Binder replacements against a bacterial CoA-binding domain protein

Target, a CoA-binding domain protein from bacteria: MKNEKVVILGASDKSDRYSYKAMKMLEENGHEVILVHPTLESVEGKKVLHSLSDVKDSVDTLTMYVNPKISSTMKNEIVALRPKRVILNPGTENSELESVLKKAGISCEHACTLVLLTTDQF

Starting binder: NAFLVKLLYKIAKYLMSEGAKDDKNLYFEVSKNAELTKKLFRQQYKDNKSKLSDDDIKYVKKLFKLLFGEEFKEQ

Structure prediction before any mutation:
């Protein structure tokens, strides 16, 4: 099993949020998790970056937990990040972003990160 | 099991997309109507149980616990 570097866009410090659950499960599965949110400072002692441009490491997976209105403002940053793949979780589908990612040669899929992790398909 | 993954994705899509309809829900929350959401999860399970192996059911229980913080009971 290959451990990934995973960026969560839309991190949360609330345990009932899907992105929080994804963070916990990604870590339980041995993945390195990088948290991004515009105003959140930390989650369980882990630093939260306020912009995708602050991510300095190569990224295997970017998993999206933000409304399409938000992700439409971040197309350039996502392309500049150059993740090997982008996961658009349910409710985050954005055809404009998908088109930009396809043109940039960045893999994009409609999936649920929690389902992939639960079924060992991540 | 491709069927299992598709089933669980269908359930997750239903649950998460309801929250996404609210323009003010920019950083997605668990569904406000947790009891209805659990009921729909259980109904999808009941409708598809005959297609699931014992191993598949383990994944169903794992996802339910992850989403709702409760043990899934088949009854």
């Amino acid at each position: 099993m290959k451990n990934e570097k995973v960026v969560i866009l839309g991190a949360s410090d609330k345990s009932d949020r899907y992105s929080y659950k994804a963070m916990k499960m990604l870590e339980e599965n041995g993945h390195e998790v990088i948290l991004v949110h515009p105003t959140l400072e930390s989650v369980e002692g882990k630093k939260v970056l306020h912009s995708l441009s602050d991510v300095k490491d190569s990224v295997d997976t970017l998993t999206m937990y933000v409304n399409p209105k938000i992700s439409s403002t971040m197309k350039n940053e996502i392309v500049a990040l150059r993740p090997k793949r982008v996961i658009l979780n349910p409710g985050t589908e954005n055809s404009e972003l998908e088109s930009v990612l396809k043109k940039a040669g960045i893999s994009c899929e409609h999936a649920c990160t929690l389902v992939l992790l639960t079924t060992d398909q991540f | 099991n491709a069927f299992l993954v598709k089933l669980l994705y269908k359930i997750a899509k239903y649950l998460m997309s309801e929250g996404a309809k609210d323009d003010k829900n920019l950083y997605f929350e668990v569904s406000k109507n947790a009891e209805l959401t659990k009921k729909l999860f259980r109904q999808q399970y009941k409708d598809n149980k005959s297609k699931l192996s014992d191993d598949d059911i383990k994944y169903v229980k794992k996802l339910f616990k992850l989403l709702f913080g409760e043990e899934f009971k088949e009854q």

Every structure and binding effect described here is a computed prediction, not a measurement.

1. Is the binder's D23P variant stronger than the reference, the best design so far and at this step the starting binder? Prediction: No, it binds about as well. In the binder's loop, D23 only grazes target K69 and proline makes no lasting contact, so little seems to be at stake. Elsewhere, binder M16 gains contact with target Y65, while binder L63 loses target V115. The reference stays.

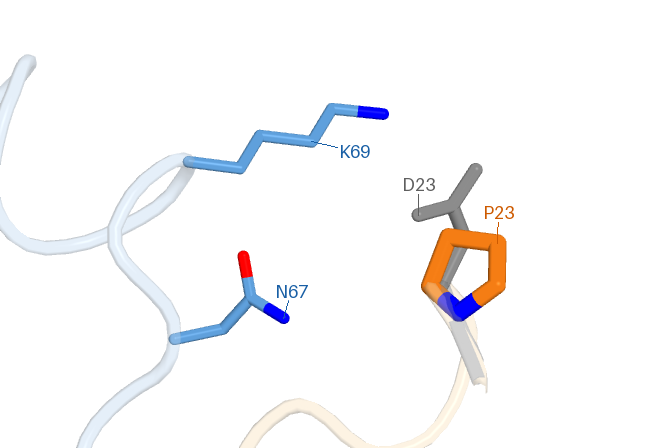
D23P near target N67 and K69, with the old side chain in gray, the new one in orange and target residues in blue. In every panel, a dashed line is a polar contact in that particular model; some don't hold up in repeat predictions, and the text doesn't count them.

2. What do Y9E, V30A and L67I together do to binding? Prediction: They impair it greatly. In the reference, Y9 in helix 1 lies against target P90, H110, A111 and C112, V30 meets target D16, and L67 in helix 3 meets target Y18. The variant cannot be placed reliably. Trading an aromatic ring for a charge on a largely nonpolar patch may be costly, but that replacement is not tested alone.

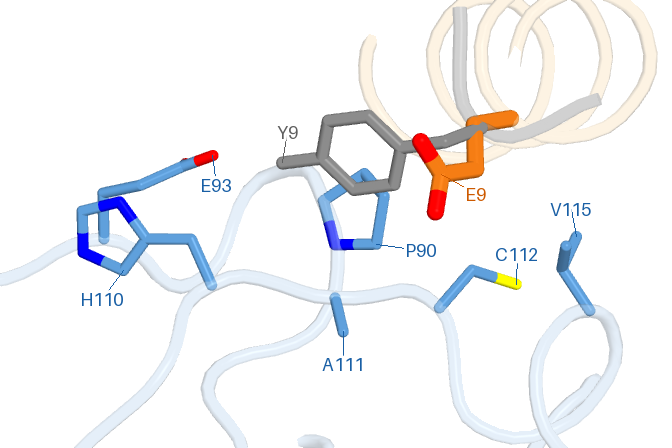
Y9E beside target P90, H110, A111 and C112.

3. If L15R were adopted, would it be worth keeping for binding? Prediction: No, binding declines with it. L15, in helix 1, only brushes target Y18, and the arginine variant has no dependable bound model, so contacts do not explain the loss. Perhaps leucine supports the binder's own fold.

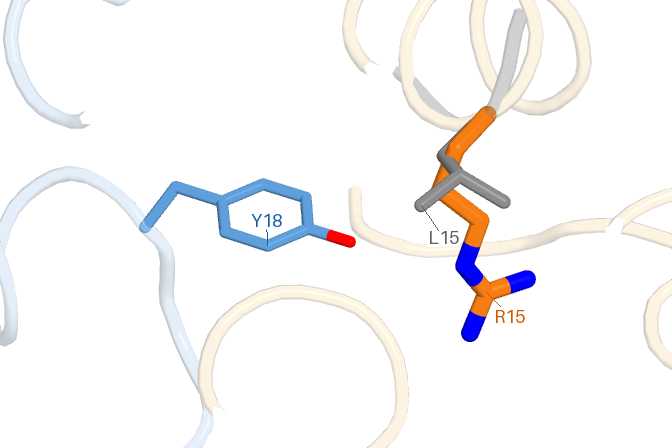
L15R near target Y18.

4. Is the variant with Y9D, A12F and F28L a stronger binder? Prediction: No, it is far weaker. Y9 and A12 normally share the patch around target C112, while loop residue F28 rests on target Y65, V66, N67, G91 and T92. How the variant sits is uncertain. A buried charge at position 9 or crowding at position 12 could contribute, though the effects cannot be separated.

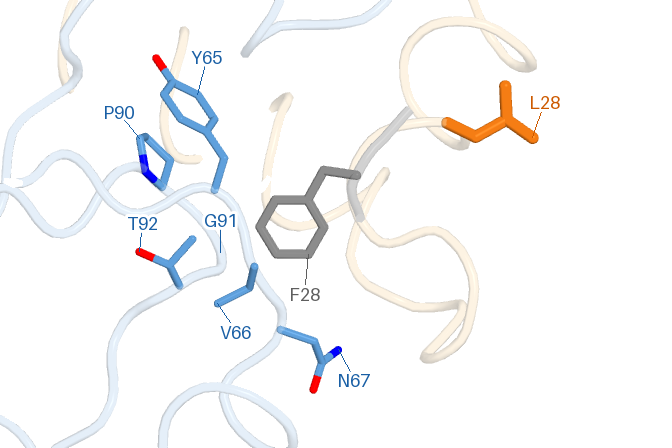
F28L, with the variant laid onto the reference's pose, near target Y65, V66, N67, G91 and T92.

5. Briefly, what does L66I do to binding? Prediction: It has essentially no effect. At this helix 3 position, both residues contact target L114 and hydrogen-bond through their backbone to target K21. Isoleucine also reaches target M25, without evident benefit. The site seems to accept either greasy side chain, and the reference is unchanged.

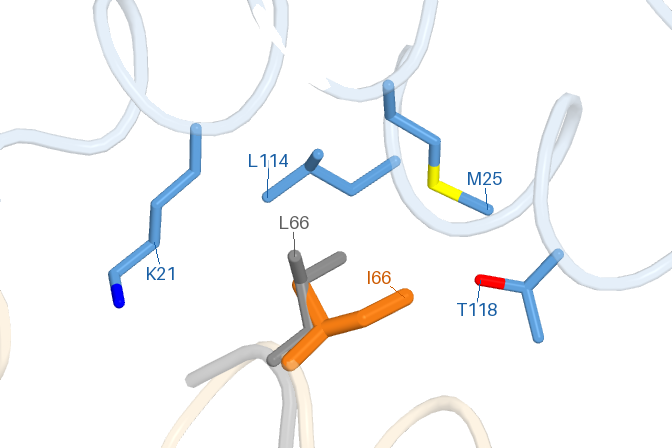
L66I among target K21, M25 and L114.

6. Would L4E, L26K and E29K be worth keeping for binding? Prediction: No, binding declines with them. L4 in helix 1 hardly reaches target T119. In the loop, L26 touches target N67 and I70 and shares a backbone hydrogen bond with N67, while E29 forms a salt bridge with target R17. The variant has no trustworthy placement, but putting lysine opposite that positive arginine is one plausible cause.

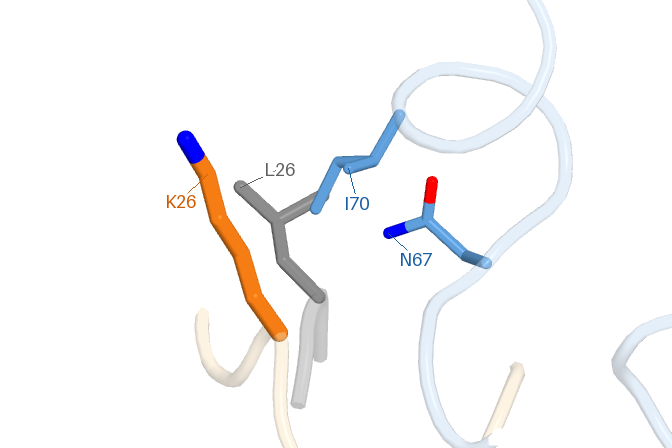
L26K beside target N67 and I70.

7. Do L15F, E29V and L63V make a stronger binder? Prediction: No, a weaker one. In the reference, L15 skims target Y18, E29 pairs with target R17, and L63 in helix 3 leans on target V115. The new contacts are uncertain. Valine cannot form the salt bridge at position 29 and has less reach at position 63, but any of the replacements could be responsible.

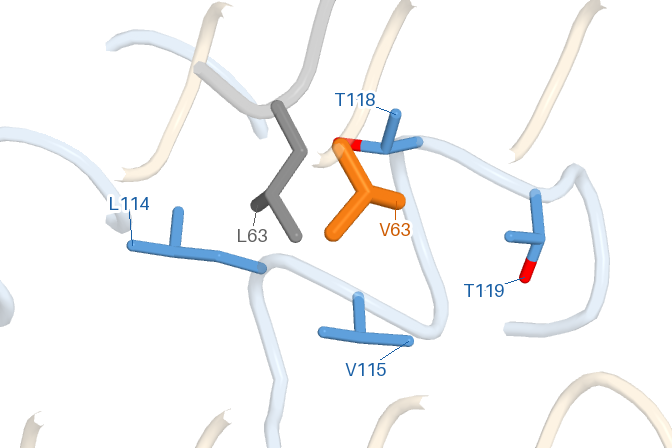
L63V near target L114, V115, T118 and T119.

8. How do D23P, V30P and L66I together affect binding? Prediction: They improve it greatly, and this variant becomes the reference. The contacts change little: P23 grazes target N67 as well as K69, P30 meets target D16 as valine did, and I66 keeps its hydrogen bond while adding packing against target K21 and M25. Proline restricts the backbone and may hold the loop in a suitable shape. D23P and L66I are each neutral alone, which points to V30P or to the combination; V30P is not tested by itself.

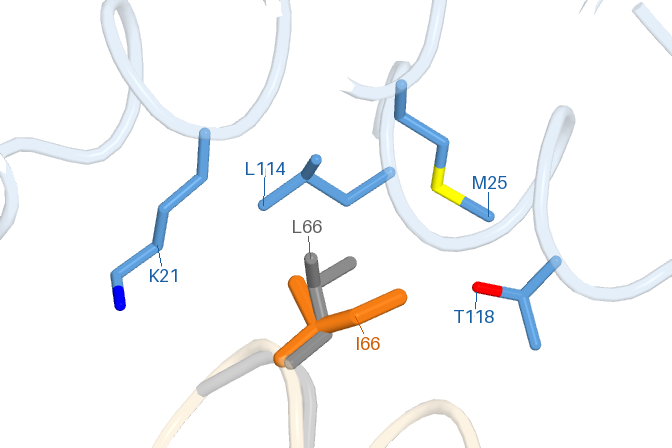
L66I with target K21, M25, L114 and T118.

9. If V5Q, A20Q and P23Y were adopted, would they be worth keeping? Prediction: No, binding declines sharply. In helix 1, Q5 retains contact with target T119, adds a hydrogen bond to it and reaches target Q121. However, Q20 only brushes target N67 and G91, whereas alanine sits against G91, and Y23 finds no steady partner. Binder L26 loses its backbone hydrogen bond and packing with target N67, and binder Y27 loses target I70. The loosened loop probably outweighs the added contacts.

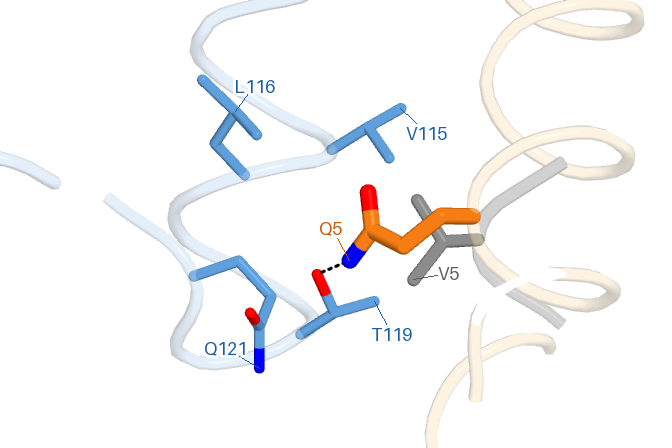
V5Q near target T119 and Q121.

10. Is the Y9F variant a stronger binder? Prediction: No, it is weaker. Phenylalanine keeps tyrosine's contacts with target P90, A111 and C112 and adds H110, so lost packing is not the explanation. The only chemical difference is the hydroxyl group, which appears to help in a way the contacts do not reveal.

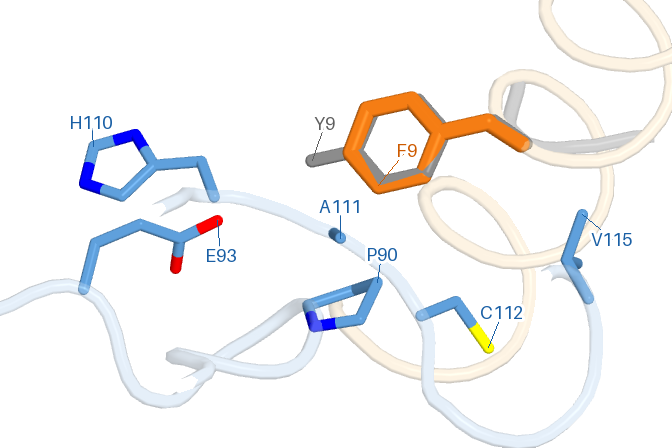
Y9F against target P90, H110, A111 and C112.

11. In brief, how does M16I affect binding? Prediction: It impairs it. M16 extends from helix 1 to target Y18, Y65 and P90, and isoleucine keeps Y18 and P90 but loses Y65. Long, flexible methionine probably fits among these rings better than a shorter side chain that branches next to the backbone.

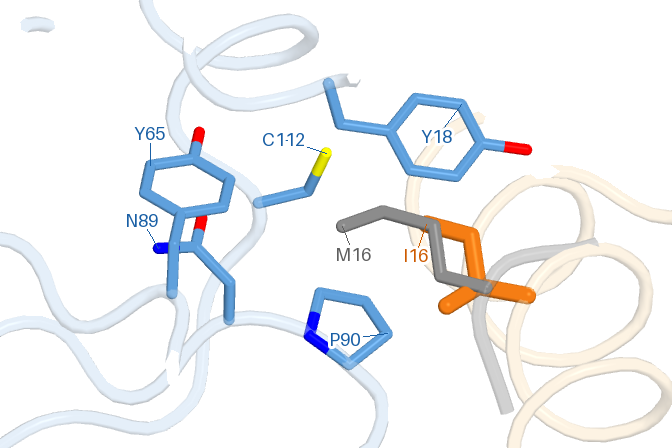
M16I among target Y18, Y65 and P90.

12. Would Y9W, K13H and L63M be worth adopting for binding? Prediction: No, binding falls steeply. W9 still meets target A111 and C112 but loses P90, while H13 touches target P90 as lysine does. M63 adds target T118 to L114 and V115, and binder I66 stops packing against target K21. Tryptophan may be too bulky for the tyrosine site, although its share of the loss is unknown.

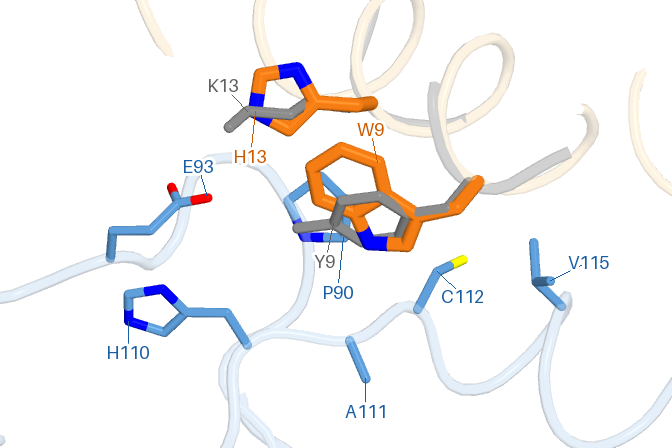
Y9W and K13H near target P90, E93, A111 and C112.

13. Does combining A12D, K13E and E29L give a stronger binder? Prediction: No, a much weaker one. In the reference, A12 sits against target C112, K13 against target P90, and E29 pairs with target R17. No reliable arrangement emerges for the variant. Possible causes include burying aspartate, placing negative charge near target E93, and removing the salt bridge.

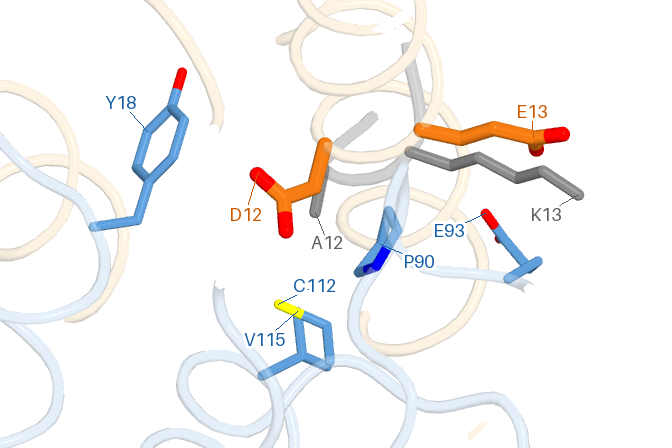
A12D and K13E, with the variant laid onto the reference's pose, near target P90, E93 and C112.

14. What does F28N do to binding? Prediction: It improves it greatly, and the replacement joins the reference. Asparagine keeps phenylalanine's contacts with target Y65 and T92, gives up V66, N67 and G91, and hydrogen-bonds to the backbone of target P90. Binder N25 also gains a backbone hydrogen bond to target N67. Loops often expose unpaired backbone groups, so a small polar partner may suit this spot better than a broad nonpolar ring.

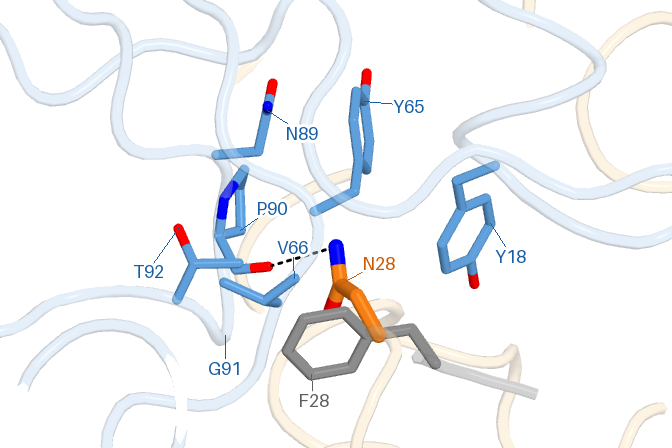
F28N beside target Y65, P90 and T92.

15. If Y59K were adopted, would it be worth keeping for binding? Prediction: Not especially; binding barely changes. Y59 in helix 3 lies on target T118 and T119, whereas lysine forms a salt bridge with target D120. Binder L4 gains target T119, and binder L63 shifts from target V115 to L114. The gains and losses seem to balance, and the reference keeps tyrosine.

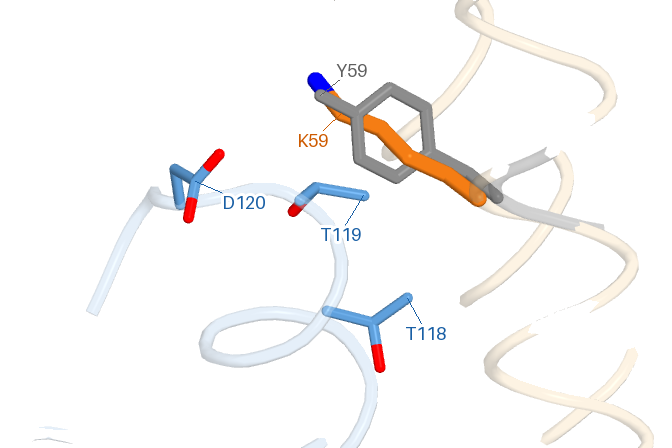
Y59K near target T118, T119 and D120.

16. Is the variant with L8K, M16F and L26K a stronger binder? Prediction: No, it is far weaker. In the reference, L8 in helix 1 covers target V115, M16 meets target Y18 and P90, and L26 touches target I70 while its backbone bonds to target N67. The variant's placement is unresolved. Lysines facing nonpolar partners and a rigid ring at position 16 could each do harm.

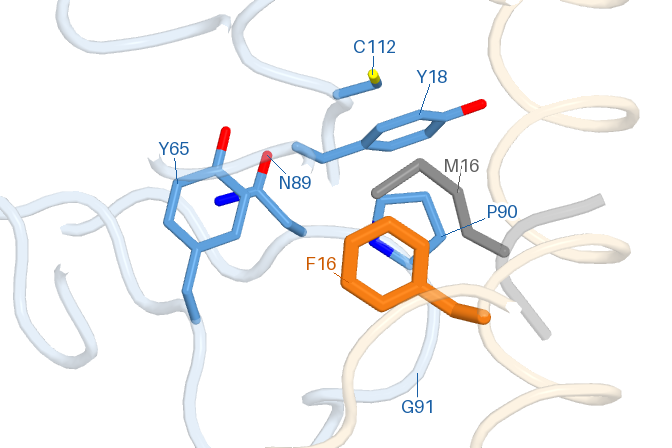
M16F among target Y18, Y65 and P90.

The best design overall is the reference from step 14, carrying D23P, F28N, V30P and L66I. It is predicted to bind far better than the start, and its interface is modelled with confidence.

Final binder: NAFLVKLLYKIAKYLMSEGAKDPKNLYNEPSKNAELTKKLFRQQYKDNKSKLSDDDIKYVKKLFKILFGEEFKEQ

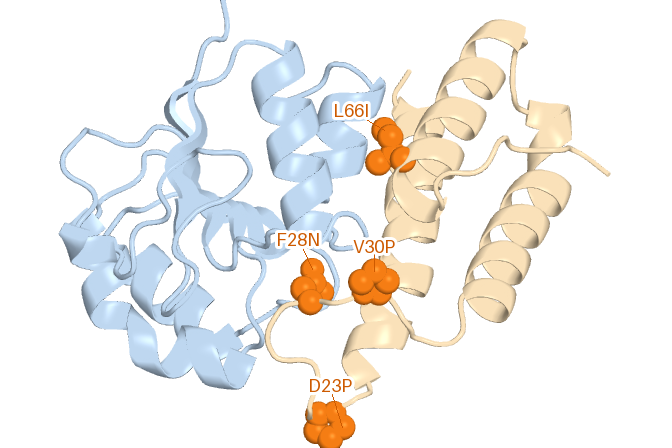
The final complex, with the target in pale blue, the binder in pale orange and side chains that differ from the start as orange spheres.

In binder helix 1, the predictions favor tyrosine at position 9 on the patch around target P90 and C112, and flexible methionine at 16 beside target Y18; even the conservative Y9F and M16I fare worse. The best design also retains nonpolar L8, small A12 and A20, and K13, which pairs with target E93, although these are only varied in combinations.

In the binder's loop, the predictions favor asparagine at 28 for the backbone of target P90, and proline at 30 in company with P23 and I66. Binder L26 and Y27 pack around target I70, the backbone at 25 and 26 bonds to target N67, and acidic E29 faces target R17. Helix 3 supplies nonpolar side chains at 63, 66 and 67 for target V115, L114 and Y18, and tolerates tyrosine or lysine at 59.

Judging from the combined replacements, the predictions disfavor charges at binder positions 8, 9, 12 and 26, extra bulk at 9, 12, 16 and 20, and losing either the salt bridge to target R17 or the backbone bond to target N67.